# Tuning a minibinder against an Arthrobacter EthD domain

A proline lodged in a helix is the landmark of this site, with a pair of arginines and some hydrophobic side chains nearby. The target is an EthD domain-containing protein from an unclassified Arthrobacter, and the binder has 81 residues.

Target: MPTSIYFVQTNAVGGEDEEFNHWYDNVHLPEILQIPGFVAAQRFEFDAEATTAPAPDYRYVAVYEVEGSGAEAAAALRRAIPLLQMSETLDASRSLVLYKAITDRIVAP

Starting binder: SNYDDPEVRAAYIAIMASIDIAEEPGYELSKKQWNKLKDLYKEAIEFLKEKGLDPDYAEDYDYEEEEKEEAKKEIFEIINQ

Predicted structure:
């Protein structure tokens, strides 16, 4: 049961999505999941075919589940970032926000 | 206390400056620059460990924001070489 999530919005450098997704899936996610407190992750892509919503500013979202103290996980992430294997296919604009859980996980009957 | 040693102070500030650079979405670092940043970060951490000091204390270390901004400039000079 996660206590928080990191909600990460990203784009690939134009034309680089294949390499970006390969790096993210095979290098970046595994490295983040080694950080204390990070217990699960799932990535998402904007589904233009399923919606009439305007295209968002970010095409990709990664949701990382955090257990334990969100403040401690945030500090551990900050200390880890300079050590990560970063990719030049990651666009410089990005958003990374920590949200704390305010309910239990609620499932459909 | 070793915390007042100028080299120790520089190492703590370099750690915080390195974290700032790594986190900033507007810093477009090449792979070469990123690897140099990583090396500088590791060197500061190892220096403190060799002195018997905790590198994680950098987040509580008492420094002026101007000192961190100057350290960021120095780091950029090094990684751009």
């Amino acid at each position: 049961m996660p206590t928080s999530i990191y909600f990460v919005q990203t784009n690939a450098v134009g034309g680089e999505d294949e390499e970006f997704n390969h790096w993210y899936d095979n290098v970046h996610l595994p490295e983040i999941l080694q950080i204390p407190g990070f217990v699960a992750a799932q990535r998402f892509e904007f589904d233009a075919e399923a919606t009439t919503a305007p295209a968002p500013d970010y095409r990709y979202v990664a949701v990382y589940e955090v257990e334990g103290s969100g403040a401690e996980a945030a500090a551990a992430l900050r200390r880890a970032i300079p050590l990560l294997q970063m990719s030049e296919t990651l666009d410089a604009s990005r958003s990374l926000v920590l949200y704390k859980a305010i309910t239990d996980r609620i499932v459909a009957p | 206390s070793n915390y007042d040693d100028p080299e120790v102070r520089a190492a703590y500030i370099a750690i915080m400056a390195s974290i700032d650079i790594a986190e900033e979405p507007g810093y477009e670092l090449s792979k070469k620059q990123w690897n140099k940043l990583k090396d500088l970060y590791k060197e500061a951490i190892e220096f403190l460990k060799e002195k018997g000091l905790d590198p994680d204390y950098a987040e509580d270390y008492d420094y002026e924001e101007e000192e961190k901004e100057e350290a960021k400039k120095e780091i950029f000079e090094i990684i751009n070489q």

All structures and changes in binding here are predicted, not measured. Each step makes two mutations in the parent, the best design so far, so neither can be judged alone. Mutated residues are always the binder's, and the residues they contact are the target's.

## Step 1: Ile19 to Gln, Pro25 to Phe

Ile19, in helix 1, rests against Arg78, while loop residue Pro25 grazes Ala92, Ser93 and Arg94. The variant brings a large loss in predicted affinity. It cannot be placed reliably on the target, perhaps because a hydrophobic contact turns polar or the loop loses proline's rigidity.

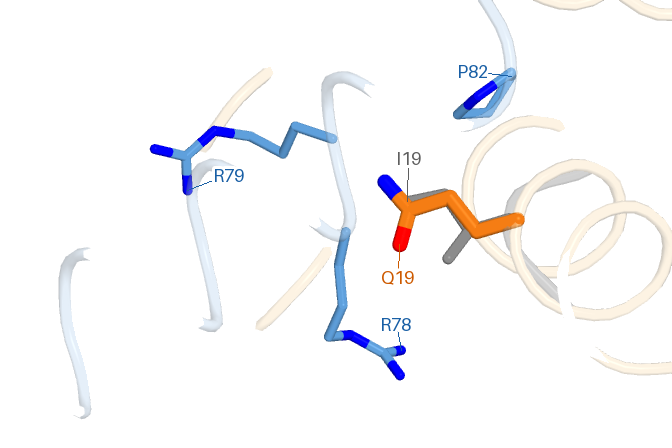
Ile19 to Gln on the parent's pose near Arg78, Arg79 and Pro82, with the old side chain gray, the new orange and target residues blue. In every panel, a dashed line is a polar contact in that particular model; a bond that most other predictions lack is treated as absent in the text.

## Step 2: Gly26 to Ile, Trp34 to Met

Gly26 brushes Ala92 from the loop. Trp34, in helix 2, covers Ile81 and Met86 and hydrogen-bonds to the Leu84 backbone. Modelled binding worsens. Ile26 finds no lasting partner, Met34 only grazes Met86, and binder Glu59 loses its salt bridge to Arg79. New contacts from binder Glu23 and Pro25 apparently cannot compensate.

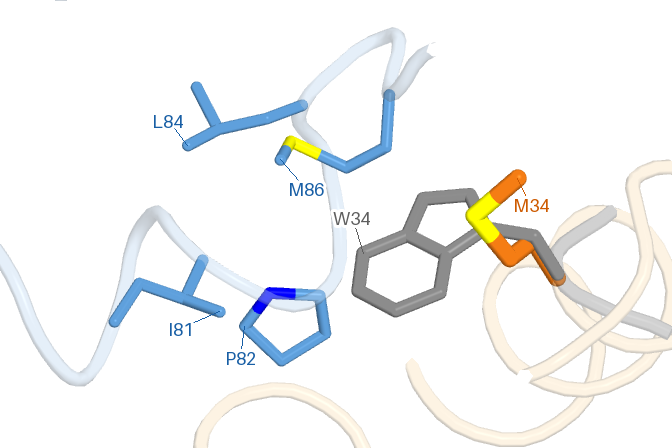
Trp34 to Met beside target Ile81, Pro82, Leu84 and Met86.

## Step 3: Ser18 to Arg, Lys38 to Tyr

Ser18 in helix 1 just reaches Pro82, and Lys38 in helix 2 lies against Leu83. In silico, this looks like a major downgrade. No dependable pose emerges; possibly the added charge is unwelcome near the target's arginines, or a ring fits Leu83 poorly.

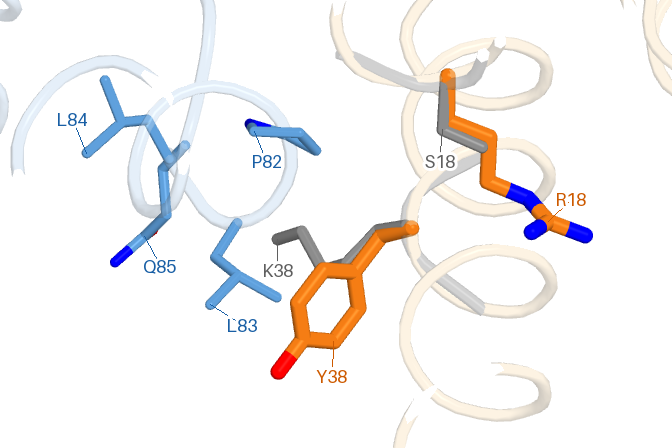
Lys38 to Tyr and Ser18 to Arg on the parent's pose, by target Pro82, Leu83 and Gln85.

## Step 4: Ile19 to Tyr, Gly26 to Ile

Ile19 leans on Arg78 and Gly26 skims Ala92. The variant is predicted to engage the target far less strongly than the parent. Its placement is uncertain, though both mutations add bulk that might crowd the interface.

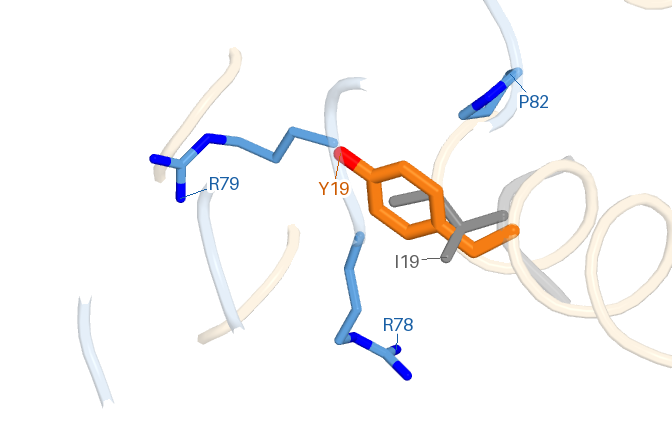
Ile19 to Tyr on the parent's pose, near target Arg78, Arg79 and Pro82.

## Step 5: Pro25 to Leu, Tyr41 to Ala

Pro25 lightly meets Ala92 through Arg94. Tyr41, in helix 2, lies over Pro82 and Leu83 and hydrogen-bonds to the Arg79 backbone. The change badly hurts predicted binding. No clear pose remains, plausibly because alanine offers neither the ring nor the hydroxyl.

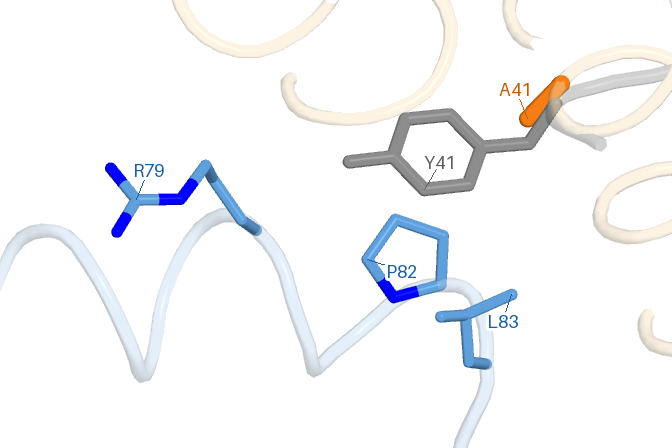
Tyr41 to Ala on the parent's pose, near target Arg79, Pro82 and Leu83.

## Step 6: Ile19 to Leu, Lys38 to Pro

Ile19 contacts Arg78, and Lys38 contacts Leu83. The computed verdict is strongly detrimental. The binder has no trustworthy placement. Proline lacks the backbone NH a helix needs and may distort helix 2, so this says little about Leu19.

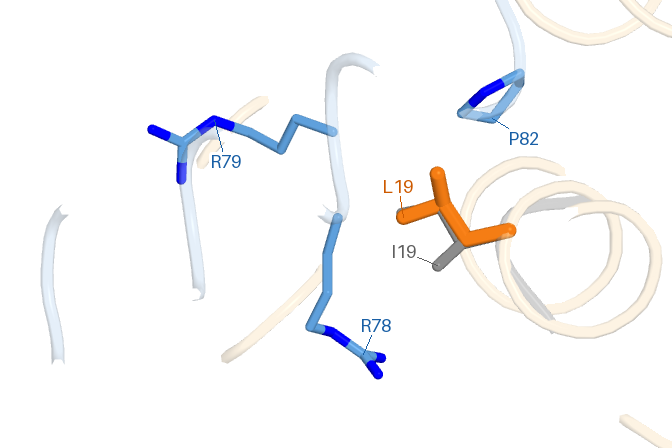
Ile19 to Leu on the parent's pose, near target Arg78, Arg79 and Pro82.

## Step 7: Ser18 to Met, Lys31 to Gln

Ser18 grazes Pro82, and Lys31 in helix 2 makes a backbone hydrogen bond with Glu88. The result is a gain in predicted affinity, and both mutations enter the parent. Met18 still only skims Pro82. Gln31 keeps the bond, nestles against Glu88 and adds a hydrogen bond to the Met86 backbone, suggesting that an amide suits this target loop.

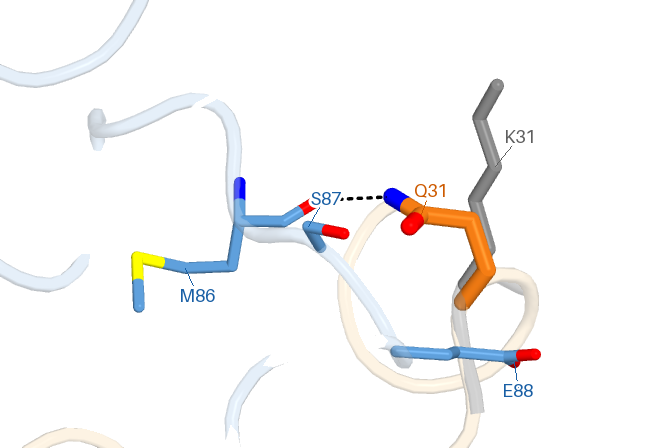
Lys31 to Gln beside target Met86, Ser87 and Glu88.

## Step 8: Lys38 to Glu, Glu59 to Lys

Lys38 rests on Leu83, while Glu59 in helix 3 forms salt bridges with Arg78 and Arg79. Modelled binding worsens sharply. The pose is unresolved, but repulsion between Lys59 and the arginines is a reasonable suspect.

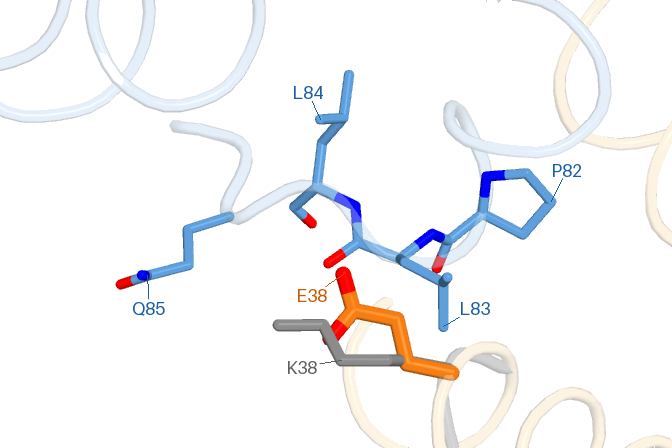
Lys38 to Glu on the parent's pose, by target Pro82, Leu83 and Gln85.

## Step 9: Trp34 to Gln, Glu59 to Leu

Trp34 now spans Ile81, Pro82 and Met86 and bonds to the Leu84 backbone; Glu59 pairs with both arginines. Computationally this looks like an upgrade, and both mutations carry forward.

Gln34 sits against Met86 and hydrogen-bonds to its backbone, which Met34 did not do. Leu59 meets Ala75 and Arg79, while binder Gln31 stops leaning on Glu88. Arginine's hydrocarbon stem can accept a nonpolar neighbor, and exposed salt bridges often contribute little, which may explain why this trade works.

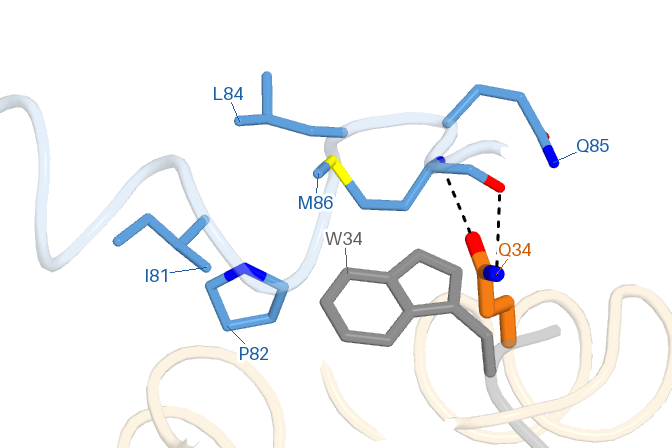
Trp34 to Gln beside target Ile81, Pro82, Leu84 and Met86.

## Step 10: Asp56 to Pro, Leu59 to Met

In helix 3, Asp56 lies against Arg79 and salt-bridges it, and Leu59 contacts Ala75 and Arg79. The variant is expected to bind much more weakly than the parent. No convincing pose is found; proline removes the charge and may also disturb the helix.

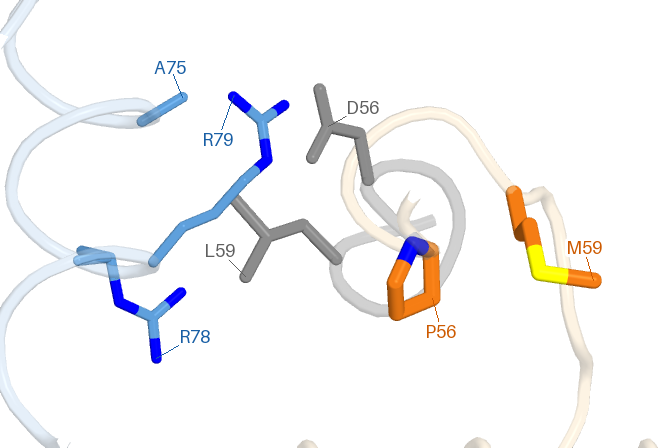
Leu59 to Met and Asp56 to Pro on the parent's pose, near target Ala75, Arg78 and Arg79.

## Step 11: Asp20 to Ser, Glu23 to Phe

In helix 1, Asp20 brushes Arg78, while Glu23 salt-bridges it and lies against both it and Ile81. The change greatly harms predicted binding. The binder shifts: Phe23 lands on Leu83 and Leu84, Ser20 has no stable contact, and Gln31 loses its bond to Met86. The acids may have helped hold helix 1 in register.

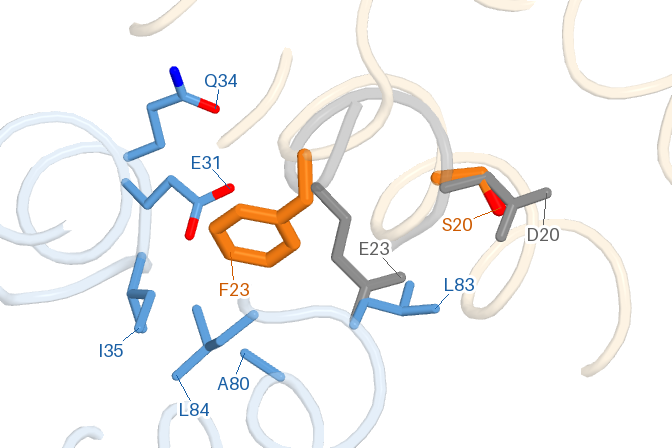
Glu23 to Phe and Asp20 to Ser, with the parent laid onto the new pose, near target Ala80, Leu83 and Leu84.

## Step 12: Asp5 to Glu, Glu28 to Lys

Both are loop residues: Asp5 has no regular partner, and Glu28 grazes Ala92. The computed verdict is beneficial, and the parent takes both mutations. Glu5 remains unengaged, while Lys28 hydrogen-bonds to the Glu88 backbone, though binder Gln31 loses its bond to Met86. A positive donor plausibly suits this acidic spot better than another acid.

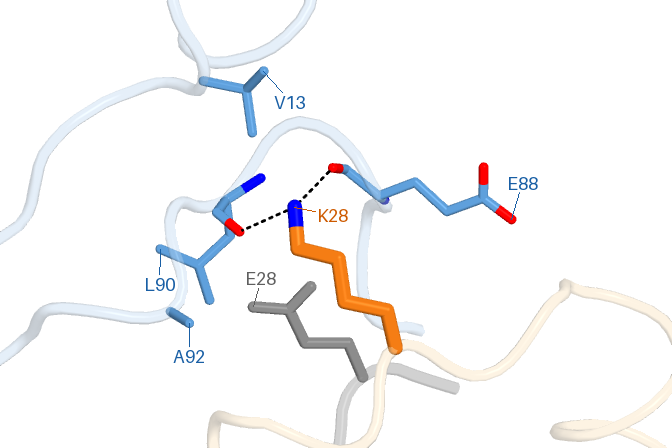
Glu28 to Lys near target Val13, Glu88, Leu90 and Ala92.

## Step 13: Ala22 to Phe, Asp56 to Asn

Ala22, in helix 1, fits against Ile81 and Pro82. Asp56 holds Arg79 through packing, a salt bridge and a backbone hydrogen bond. Predicted affinity drops steeply. Phe22 reaches no new partners and may be too bulky, while Asn56 still touches and hydrogen-bonds to Arg79 but lacks the charge.

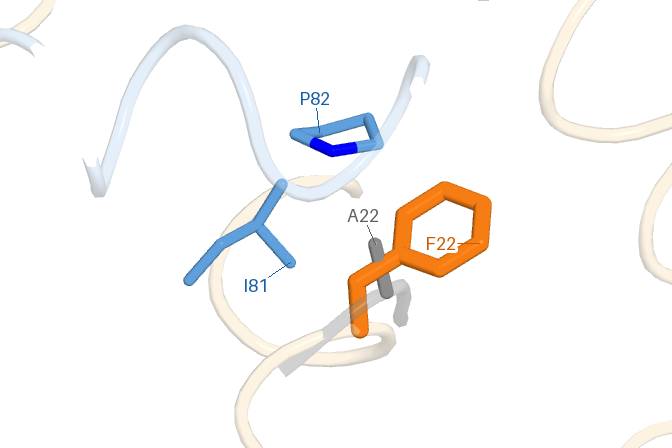
Ala22 to Phe beside target Ile81 and Pro82.

## Step 14: Glu23 to Asp, Tyr41 to His

Glu23 contacts Ile81 and salt-bridges Arg78; Tyr41 covers Arg79, Pro82 and Leu83 and bonds to the Arg79 backbone. Modelled binding gets much worse. Asp23 retains only Ile81, and His41 only Pro82 and Leu83. Both seem too short to reach their arginines.

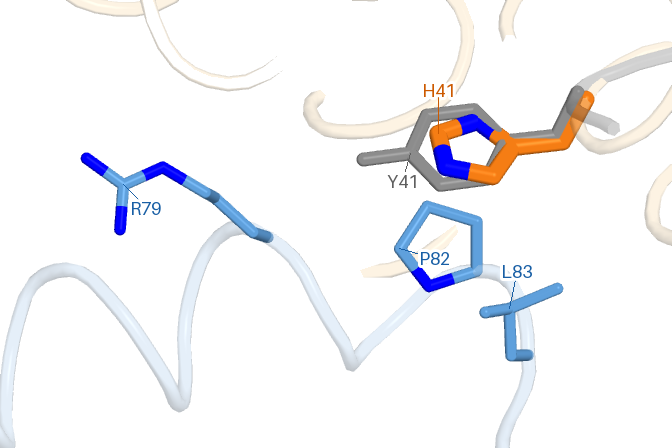
Tyr41 to His beside target Arg79, Pro82 and Leu83.

## Step 15: Gln34 to His, Tyr41 to Met

Gln34 touches Met86 and bonds to its backbone, as Tyr41 does with Arg79. In silico, this is a severe downgrade. His34 stays on Met86 and Met41 on Pro82 and Leu83, but both hydrogen bonds vanish. Binder Glu23, Pro25 and Asp56 also lose contacts, although Gln31 regains its backbone bond with Glu88. Packing alone appears insufficient here.

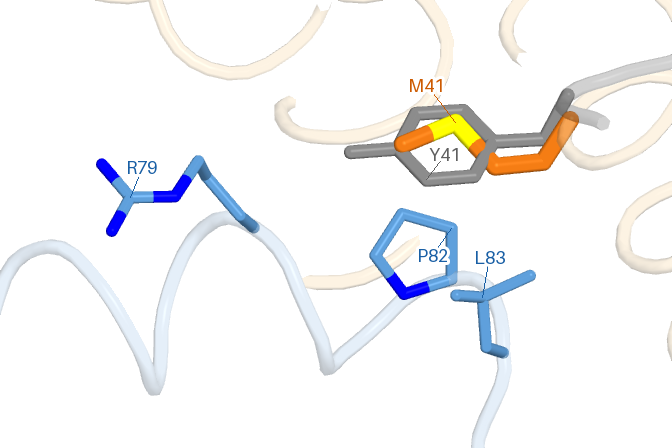
Tyr41 to Met beside target Arg79, Pro82 and Leu83.

## Step 16: Ile19 to Tyr, Leu59 to Phe

Ile19 meets Arg78 and Pro82, and Leu59 meets Ala75 and both arginines. The variant is predicted to hold the target far more weakly than the parent. Tyr19 adds Ile81, but Phe59 keeps only Arg78. Binder Glu23 loses its salt bridge and Asp56 its backbone bond, suggesting that the rings crowd the arginines.

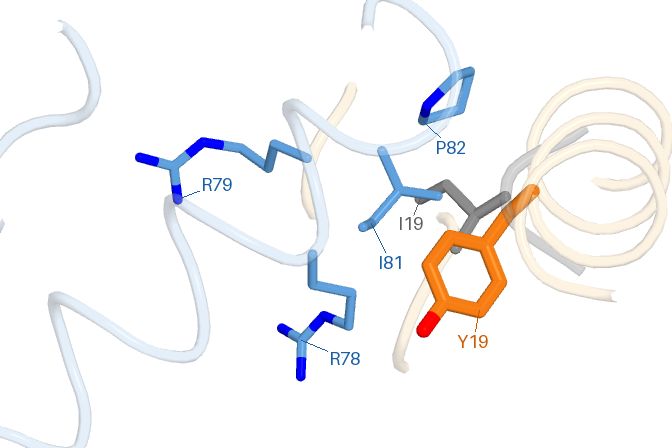
Ile19 to Tyr among target Arg78, Arg79, Ile81 and Pro82.

## Step 17: Glu23 to Pro, Asp56 to Trp

Glu23 salt-bridges Arg78 and touches Ile81, while Asp56 pairs with Arg79. The change seriously hurts predicted binding. Pro23 merely brushes Arg94, Trp56 lies on Arg79 without bonding, and binder Leu59 leaves Ala75. Losing both salt bridges is a likely cause, perhaps compounded by proline straining helix 1.

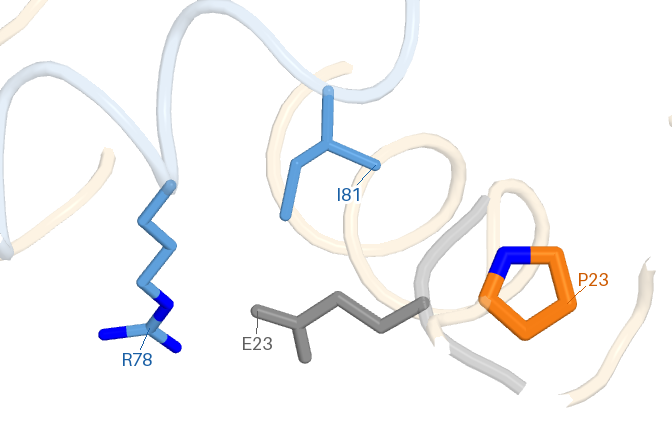
Glu23 to Pro near target Arg78 and Ile81.

## What this target wants

The best design comes from step 12 and carries Glu5, Met18, Lys28, Gln31, Gln34 and Leu59. Its predicted binding is far better than the starting binder's, and its interface is modelled with confidence.

Final binder: SNYDEPEVRAAYIAIMAMIDIAEEPGYKLSQKQQNKLKDLYKEAIEFLKEKGLDPDYALDYDYEEEEKEEAKKEIFEIINQ

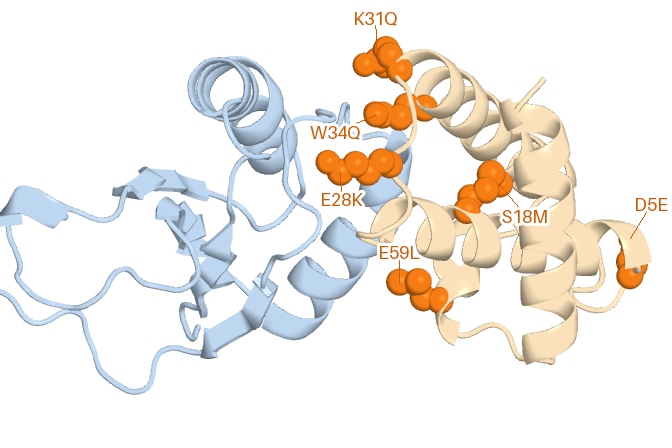
The final complex, target pale blue and binder pale orange, with side chains that differ from the start as orange spheres.

With the caveat that no mutation is tested alone, the predictions favor long enough acids at the target's arginines: binder Glu23 for Arg78 and Asp56 for Arg79. Around Ala75, the arginine stems, Ile81 and Pro82, they favor compact nonpolar side chains, namely binder Ile19, Ala22 and Leu59. Binder Tyr41 supplies a ring for Pro82 and Leu83 and a hydroxyl for the Arg79 backbone, while Lys38 and Lys42 also lie against Leu83.

Along the target's loop, the predictions favor hydrogen-bond donors: binder Gln34 for the Met86 backbone and Lys28 for that of Glu88. Binder Gln31 ends up against Gln85, and Pro25 against Ala92 and Arg94.

They argue against prolines in the binder's helices, aromatic rings at positions 19, 22 and 59, a positive charge at 59, and giving up Tyr41 or the acids at 23 and 56.